The target is a RelE/ParE family toxin from a type II toxin-antitoxin system of Enterobacterales, possibly a single domain of the full protein. The site is a largely helical, partly hydrophobic surface, and the binder is a nanobody (VHH).

Target sequence: MNEDEDEVEVYVVSAFSEKAQKEAVSDDSLLKAAEEIVNGLIDANLSGSLVKKRIASGNRNTGRSDGNRAIVSIKRGKKLFYLYLFSKKEKDNITKKELKALKEFGELMFSYSDEQLNDMVSKGVLRKL

Starting binder sequence: QVQLVETGGGLVQAGGSLRLSCAASGSTSSLNTMGWFRQAPGKEREFVATILIIFDSTYYADSVKGRFTISRDNGKNMVYLQMHSLKPEDTAIYYCAAGRGLLISSGPEYAYWGQGTQVTVSS

This is the structural model for those sequences.
């Protein structure tokens, strides 16, 4: 990872950002997790480009569980999309219906040009970290 | 494979309210986006509002923000556009549209379109 000249571009779907705020998941935690994912440190491979990753939160100092899971789309280590965040308190795992939708969603993200991604950021669909 | 049927259009005075409904049927399980576009006579079709289904998040054109609300019934393929404080410039044929893409204001991202419902706002 020497030649980290090619930094990973990290995008977050707006609904993910809203959930992350509620779960006290910081941008620093997301950036750290993104580096880990790029280096192959994931909790599950759900499809070729869709992975599941545990995400640290800042709410563990009082005995609260660190049960947050992110569904993330990444291809070739260049662009990473945080698509969906859930906590262990809500559910053990995403449903099969959600997984199917997220698989299609994740692949779709790689079809957009940089200009199209910038448009989505300007309209609030995505946030770029 | 997906059919969209709009209802609720009509004639209303400026300042009034109207609620549009869109029912989706068919192979709806892979839809990511449902929303509304409108086309006034002699003008290009323009984006109004959309909802990203899996994320339940809503987006609006600047011209309608604060006046229109898009919503969806839980577990149903029904989308609503509640319109308040209507202006004569809101007069248009309103189309329900659905698709898989995230370029919410781009018509080509929407594979399925309804036939449209007329909304007329008189002075």
């Amino acid at each position: 990872m020497n030649e980290d000249e090619d930094e990973v571009e990290v995008y977050v779907v707006s609904a993910f950002s809203e959930k992350a705020q509620k779960e006290a998941v910081s941008d620093d935690s997301l950036l750290k997790a993104a580096e880990e994912i790029v280096n192959g440190l994931i909790d599950a491979n759900l499809s070729g480009s869709l992975v599941k990753k545990r995400i640290a939160s800042g709410n563990r100092n009082t005995g609260r569980s660190d049960g947050n899971r992110a569904i993330v789309s990444i291809k070739r280590g260049k662009k990473l999309f945080y698509l969906y965040l859930f906590s262990k308190k809500e559910k053990d795992n995403i449903t099969k219906k959600e997984l199917k939708a997220l698989k299609e969603f994740g692949e779709l993200m790689f079809s957009y040009s940089d200009e199209q991604l910038n448009d989505m950021v300007s309209k609030g669909v995505l946030r770029k970290l | 494979q997906v059919q969209l049927v709009e209802t609720g259009g009509g004639l209303v005075q400026a300042g009034g309210s109207l609620r549009l409904s869109c029912a989706a049927s068919g192979s709806t399980s892979s839809l990511n986006t449902m929303g509304w576009f409108r086309q006034a006579p002699g003008k290009e079709r323009e984006f109004v509002a959309t909802i990203l289904i899996i994320f339940d998040s809503t987006y609006y054109a600047d011209s309608v923000k604060g006046r229109f609300t898009i919503s969806r019934d839980n577990g149903k393929n029904m989308v609503y556009l509640q319109m308040h404080s209507l202006k004569p410039e809101d007069t248009a044929i309103y189309y329900c549209a659905a698709g898989r893409g995230l370029l919410i204001s781009s018509g080509p991202e929407y594979a399925y379109w309804g036939q449209g419902t007329q909304v007329t706002v008189s002075s």

Numbering is sequential along each chain and follows no antibody scheme. All structures and binding effects here are computational predictions, with no experimental measurement behind them.

In the starting model, the binder's CDR2 lies against target V13, S14, A15, A101, L102, F105 and V125. CDR3 meets target F105, M109, Y112, Q116, M120 and V125, and N32 of CDR1 also touches F105. Each step makes substitutions in the parent sequence, the best design up to that point, and is compared with it.

## Step 1: R100M and I104M

In CDR3, R100 grazes target F105 and L108, and I104 rests on target V125. Under the R100M/I104M variant, interaction with the target is predicted to be strongly disfavoured. No reliable binding pose emerges. Flexible methionine may fit V125 less well than branched isoleucine, but the two substitutions cannot be separated.

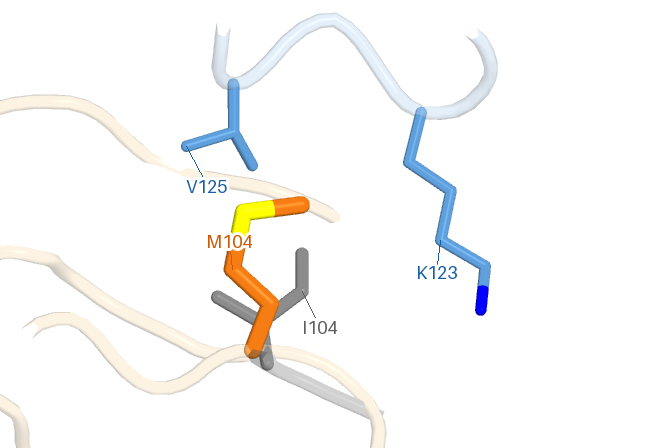
I104M superposed on the parent pose near target K123 and V125, with the old side chain in gray, the new one in orange and target residues in blue. Each close-up shows one of several predicted models, with close polar atoms joined by dashes; the description keeps to bonds found in a majority of the models.

## Step 2: L52I

L52 in CDR2 makes only marginal contact with target V125. Swapping in L52I is expected to leave the nanobody a stronger binder, and the variant becomes the parent sequence. I52 packs against target F105 and binder I54 gains target E98, although binder L102 loses its packing on target Y112. Moving the side-chain branch closer to the backbone may seat CDR2 better on this hydrophobic surface.

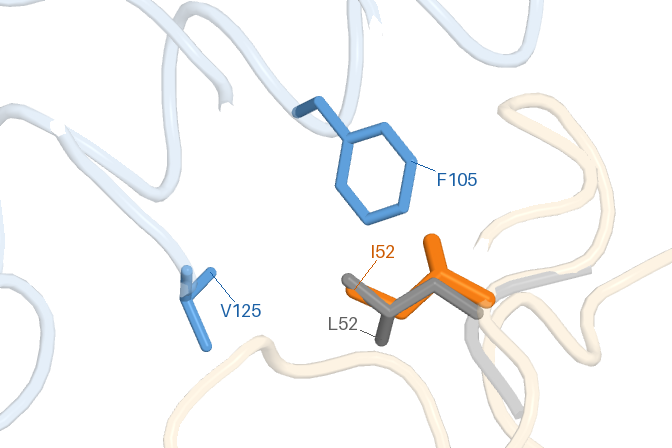
L52I with target F105 and V125.

## Step 3: I52L and L102F

I52 lies against target F105. Binder L102, in CDR3, contacts target F105, M109 and M120, and its backbone hydrogen-bonds to target Y112. Modelling suggests that I52L with L102F greatly hinders recognition. The nanobody adopts a different pose, with F102 on target A101, L102 and F105, and L52 just reaching target A15. Because I52L only restores the starting residue, the new pose probably reflects a ring too bulky for the original position.

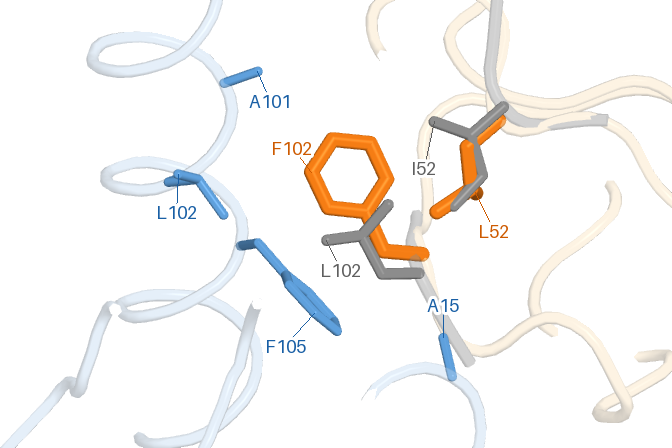
L102F and I52L with target A15, A101, L102 and F105, the parent binder superposed on the new pose.

## Step 4: L103I

L103 in CDR3 sits against target Y112, Q116 and M120. The L103I variant is predicted to bind far more loosely than the parent sequence. I103 keeps the same partners and binder R100 gains a salt bridge to target E104, but hydrogen bonds from binder S105 to target K123 and from binder E109 to target Y112 disappear. Branching next to the backbone may distort the surrounding loop.

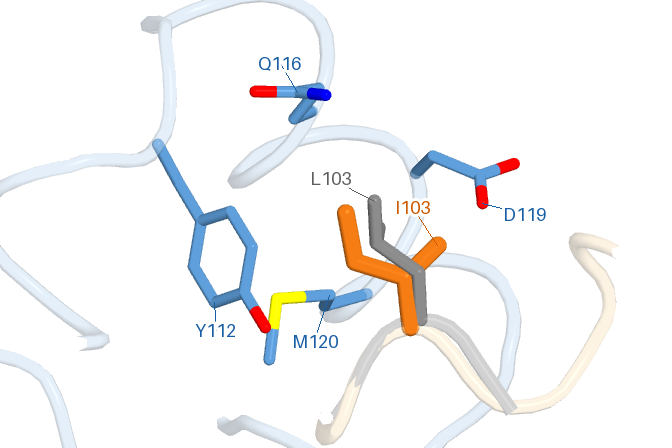
L103I with target Y112, Q116, D119 and M120.

## Step 5: I104L

I104 in CDR3 packs against target V125. Under I104L, the computed interaction is strongly disfavoured. L104 finds no lasting partner. Binder Y59 gains packing on target S14, but binder I54, F55 and S105 lose target L102, A15 and K123, respectively. Leucine is about as hydrophobic as isoleucine, so shape is the likely cause.

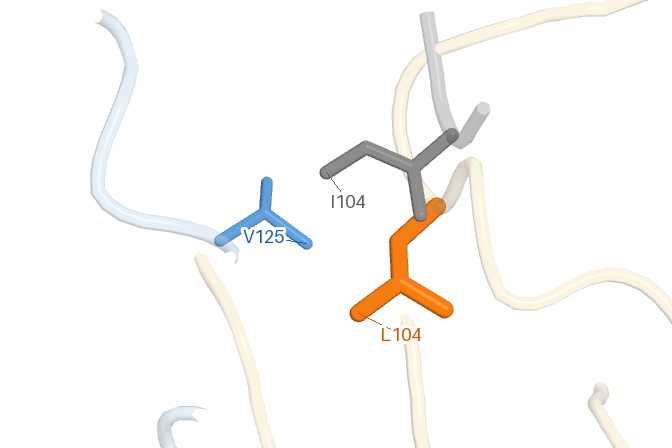
I104L with target V125.

## Step 6: I54K and R100L

I54 in CDR2 covers target E98, A101, L102 and F105, while R100 only brushes target F105 and L108. Swapping in I54K and R100L is expected to give a much weaker binder. The model cannot place it with confidence. A charge on this mostly nonpolar patch, near target K97 and K100, is a plausible cost, though R100L may contribute.

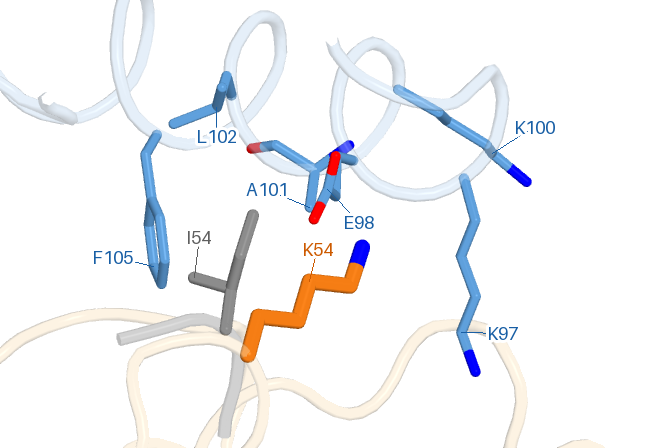
I54K superposed on the parent pose, with target K97, E98, K100, A101, L102 and F105.

## Step 7: Y59F and G101V

Y59 in CDR2 hydrogen-bonds to target S14 and packs against target V125; G101 in CDR3 lightly touches target L108 and Y112. The model suggests that Y59F with G101V severely hinders recognition. No dependable pose is found. Phenylalanine lacks the hydrogen-bonding hydroxyl and valine adds bulk where there was no side chain, so either could be responsible.

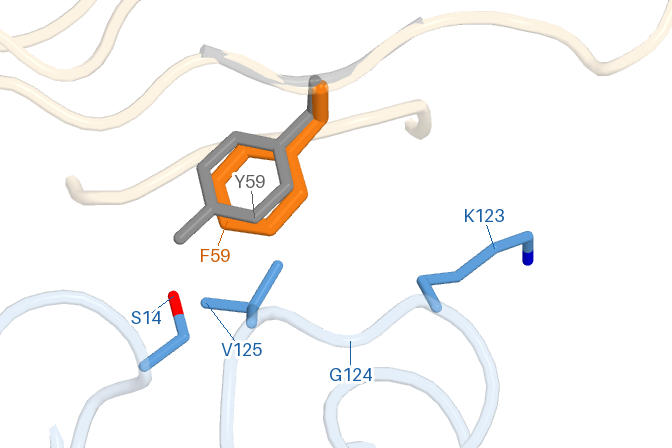
Y59F superposed on the parent pose, with target S14, K123, G124 and V125.

## Step 8: F55V and Y59F

F55 in CDR2 spans target V13, A15, L83 and F105, and Y59 engages target S14 and V125. Predicted binding of F55V/Y59F is far looser than that of the parent sequence. V55 retains only V13 and A15, F59 lies on target G124 and V125, and binder S57 takes over the hydrogen bond to S14. Binder N32 and I52 both lose target F105. Poorer coverage of F105 and the missing hydroxyl may each matter.

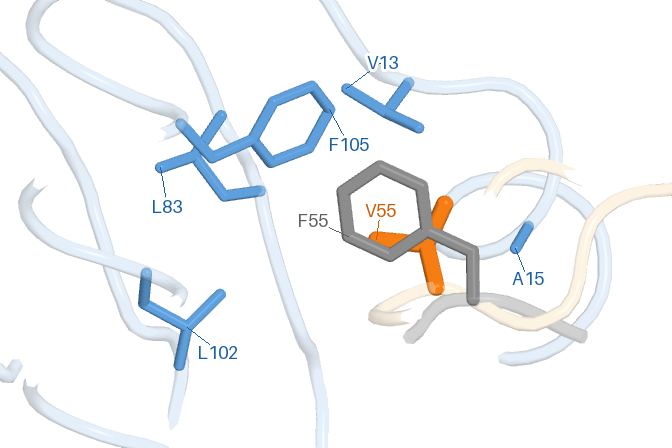
F55V with target V13, A15, L83, L102 and F105.

## Step 9: Y59E

Y59 offers its hydroxyl to target S14 and its ring to target V125. Under Y59E, interaction is predicted to be heavily disfavoured. The complex has no well-defined pose. Glutamate can accept a hydrogen bond, but it probably cannot replace the ring's packing, and it brings a negative charge toward target E18.

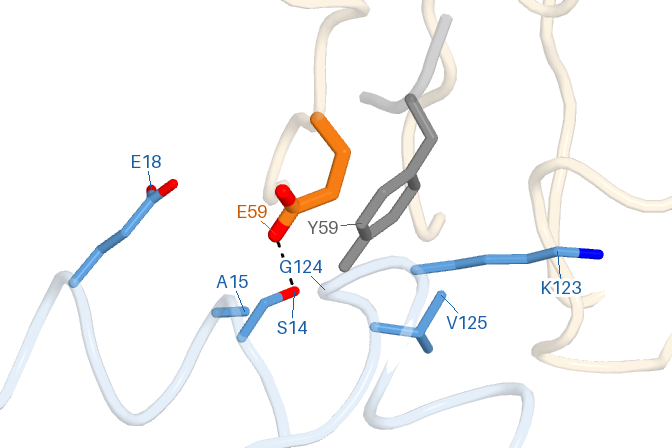
Y59E with target S14, A15, E18, K123, G124 and V125.

## Step 10: R100S

R100 sits at the margin of target F105 and L108. Swapping in R100S is expected to leave an about equally good binder, and the parent sequence is retained. S100 makes the same light contacts, while binder S105 loses its hydrogen bond to target K123. Neither that bond nor the arginine appears essential, which casts suspicion on I104M and I54K in steps 1 and 6, although the larger hydrophobic residues placed at position 100 there remain untested alone.

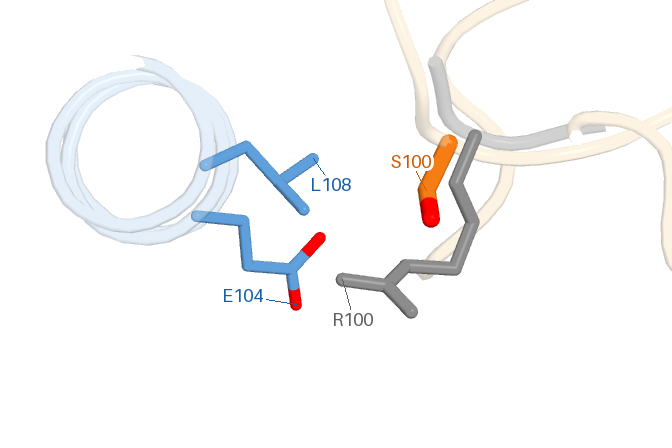
R100S with target E104 and L108.

## Step 11: G101L

G101 skims target L108 and Y112. Modelling suggests that G101L sharply hinders recognition. No credible pose is obtained. As with valine in step 7, there may be no room for a large side chain, or CDR3 may need a backbone conformation that glycine adopts most easily.

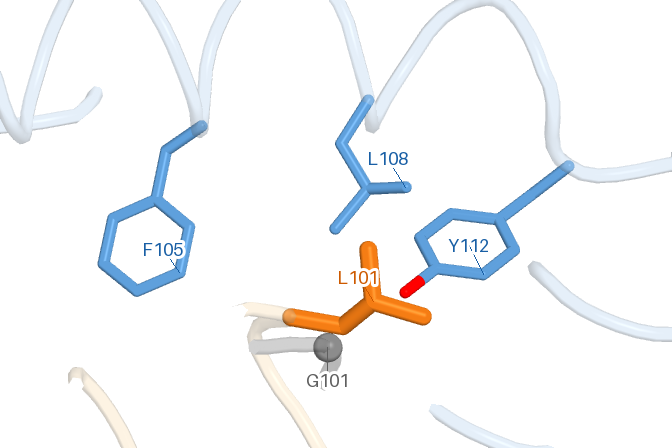
G101L superposed on the parent pose, with target F105, L108 and Y112.

## Step 12: L102A and G107P

Binder L102 packs against target F105, M109 and M120, with a backbone hydrogen bond to target Y112. G107, also in CDR3, has no persistent target contact. L102A/G107P is predicted to bind more tightly than the parent sequence, and both substitutions are carried forward. A102 keeps F105 and the backbone bond, and P107 stays off the target. Binder I52 moves from target F105 to V125 and I104 gains target K123, while N32 loses F105 and I54 loses target E98. Alanine may let the loop settle and proline may stiffen it, but neither is tested alone on this parent.

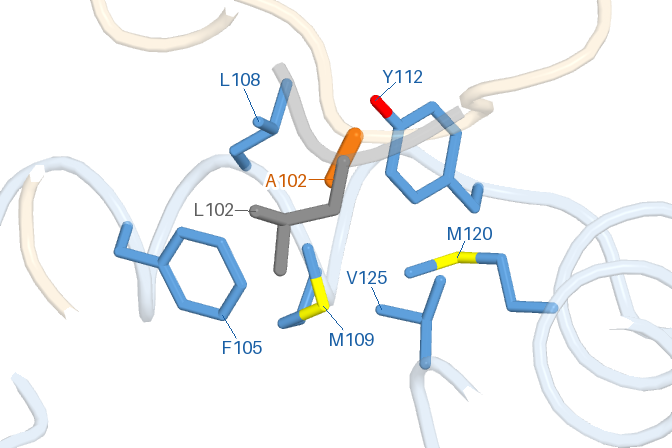
L102A with target F105, L108, M109, Y112, M120 and V125.

## Step 13: Y59R

Y59 now packs against target G124 and V125 and still hydrogen-bonds to target S14. Under Y59R, the modelled interaction is strongly disfavoured. The binder's placement becomes uncertain. Arginine would bring a positive charge near target K123, but since glutamate also fares poorly, loss of tyrosine's rigid, hydroxyl-bearing ring is the simpler explanation.

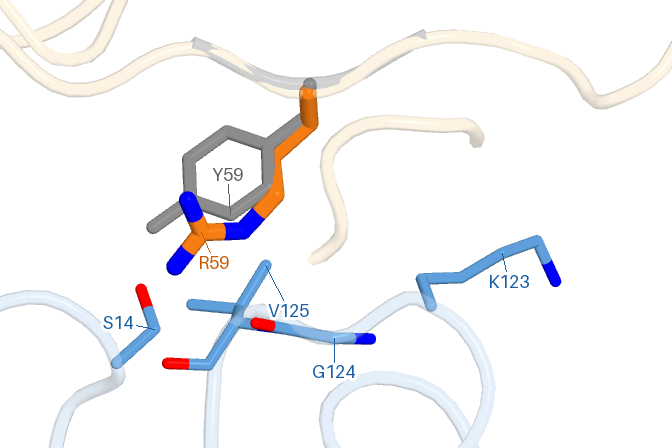
Y59R superposed on the parent pose, with target S14, K123, G124 and V125.

## Step 14: F55Y and S106N

F55 nestles among target V13, A15, L102 and F105, whereas S106 in CDR3 has no regular partner. Swapping in F55Y and S106N is expected to leave a far weaker binder. The pose shifts: Y55 lies on target Y112 and Q116 and hydrogen-bonds to target D119, and N106 grazes target E98. Binder I52 and I104 lose target V125 and K123, respectively. The original nonpolar pocket may not accommodate a hydroxyl, though an effect of S106N cannot be excluded.

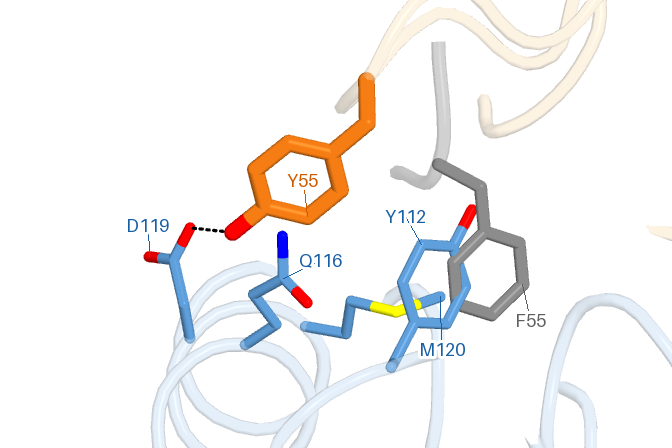
F55Y with target Y112, Q116, D119 and M120, the parent binder superposed on the new pose.

## Step 15: I53V

I53 in CDR2 has no sustained contact with the target. The model suggests that I53V does not appreciably affect recognition, and the parent sequence stands. V53 is likewise out of contact, so removing one methyl group probably leaves the interface undisturbed.

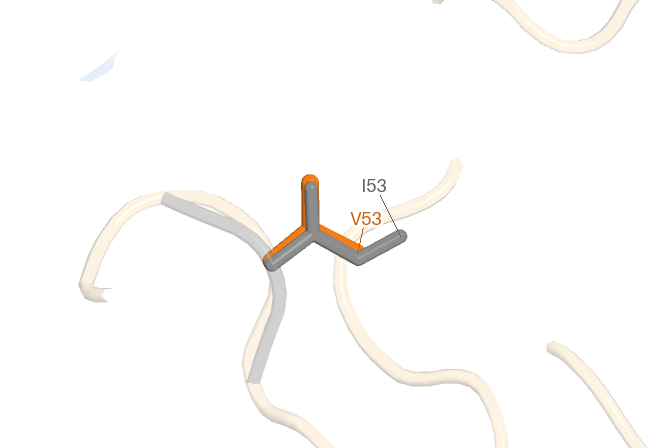
I53V, with no target residue close enough to be drawn.

## Step 16: I52L and A102L

I52 rests on target V125, and A102 touches target F105 with its backbone bonded to target Y112. I52L/A102L, which restores both starting leucines, is predicted to bind far more loosely than the parent sequence. L52 hardly reaches V125. Binder L102 keeps the backbone bond and spreads over target F105, M109, M120, V125 and L126. Binder S29 gains a hydrogen bond to target K100, while I104 loses target K123. Broader contact therefore need not mean a better fit, and P107 appears insufficient to sustain the predicted gain by itself.

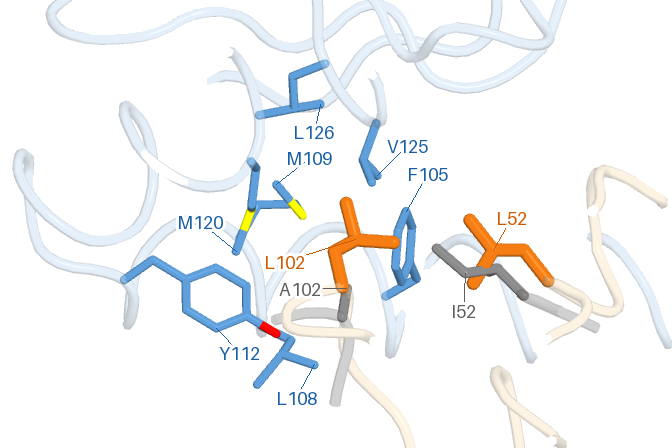
A102L and I52L with target F105, L108, M109, Y112, M120, V125 and L126.

## Step 17: E109Y

E109 in CDR3 both hydrogen-bonds to and packs against target Y112. Under E109Y, interaction is predicted to be strongly disfavoured. No reliable pose results. A bulky ring probably cannot reproduce the carboxylate's bond to Y112, a bond also lost in step 4.

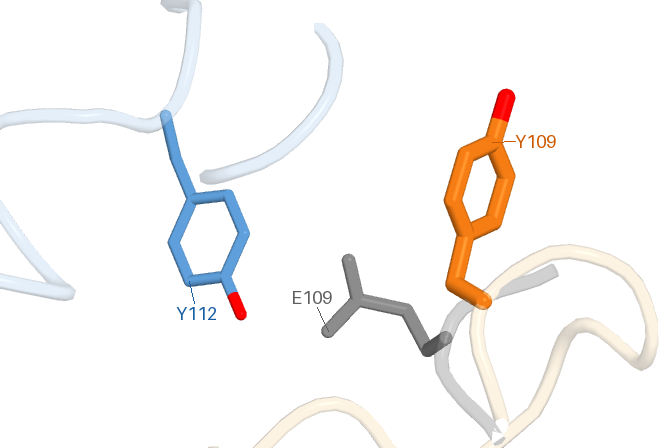
E109Y superposed on the parent pose, with target Y112.

## Final design and target preferences

The best design is the step 12 variant, carrying L52I, L102A and G107P. It is predicted to bind far better than the starting design, and its interface is modelled with confidence.

Final binder sequence: QVQLVETGGGLVQAGGSLRLSCAASGSTSSLNTMGWFRQAPGKEREFVATIIIIFDSTYYADSVKGRFTISRDNGKNMVYLQMHSLKPEDTAIYYCAAGRGALISSPPEYAYWGQGTQVTVSS

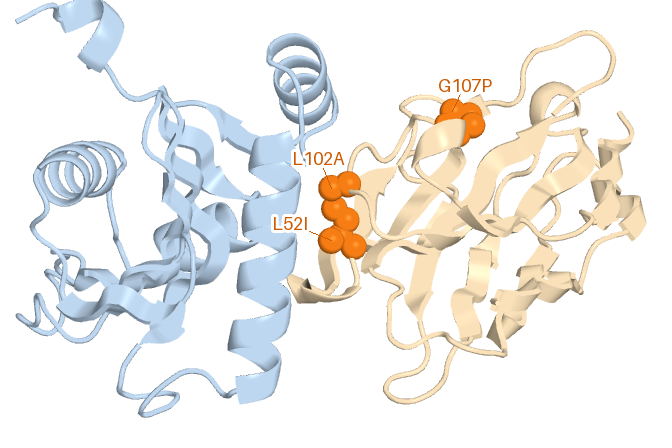
The whole final complex, with the target in pale blue, the binder in pale orange and side chains that differ from the start as orange spheres.

The predictions favour a CDR2 that covers the target's hydrophobic patch with nonpolar side chains: I54 on target A101, L102 and F105, and F55 on target V13, A15, L102 and F105. Isoleucine is preferred to leucine at binder position 52. Tyrosine suits position 59, where it can both hydrogen-bond to target S14 and pack against target G124 and V125.

In CDR3, they favour glycine at 101 and a small alanine at 102, paired with proline at 107. Leucine suits position 103, against target Y112, Q116 and M120, whereas isoleucine suits 104, against target K123 and V125. Target Y112 is held by hydrogen bonds from E109 and the backbone of A102. Away from the main contacts, R100S and I53V are tolerated.

The models argue against bulk at 101 or 102, charge at 59, an aromatic ring at 109, and exchanging leucine and isoleucine at 52, 103 or 104. Charge at 54 and a smaller or more polar residue at 55 also look unfavourable, although that evidence comes only from paired substitutions.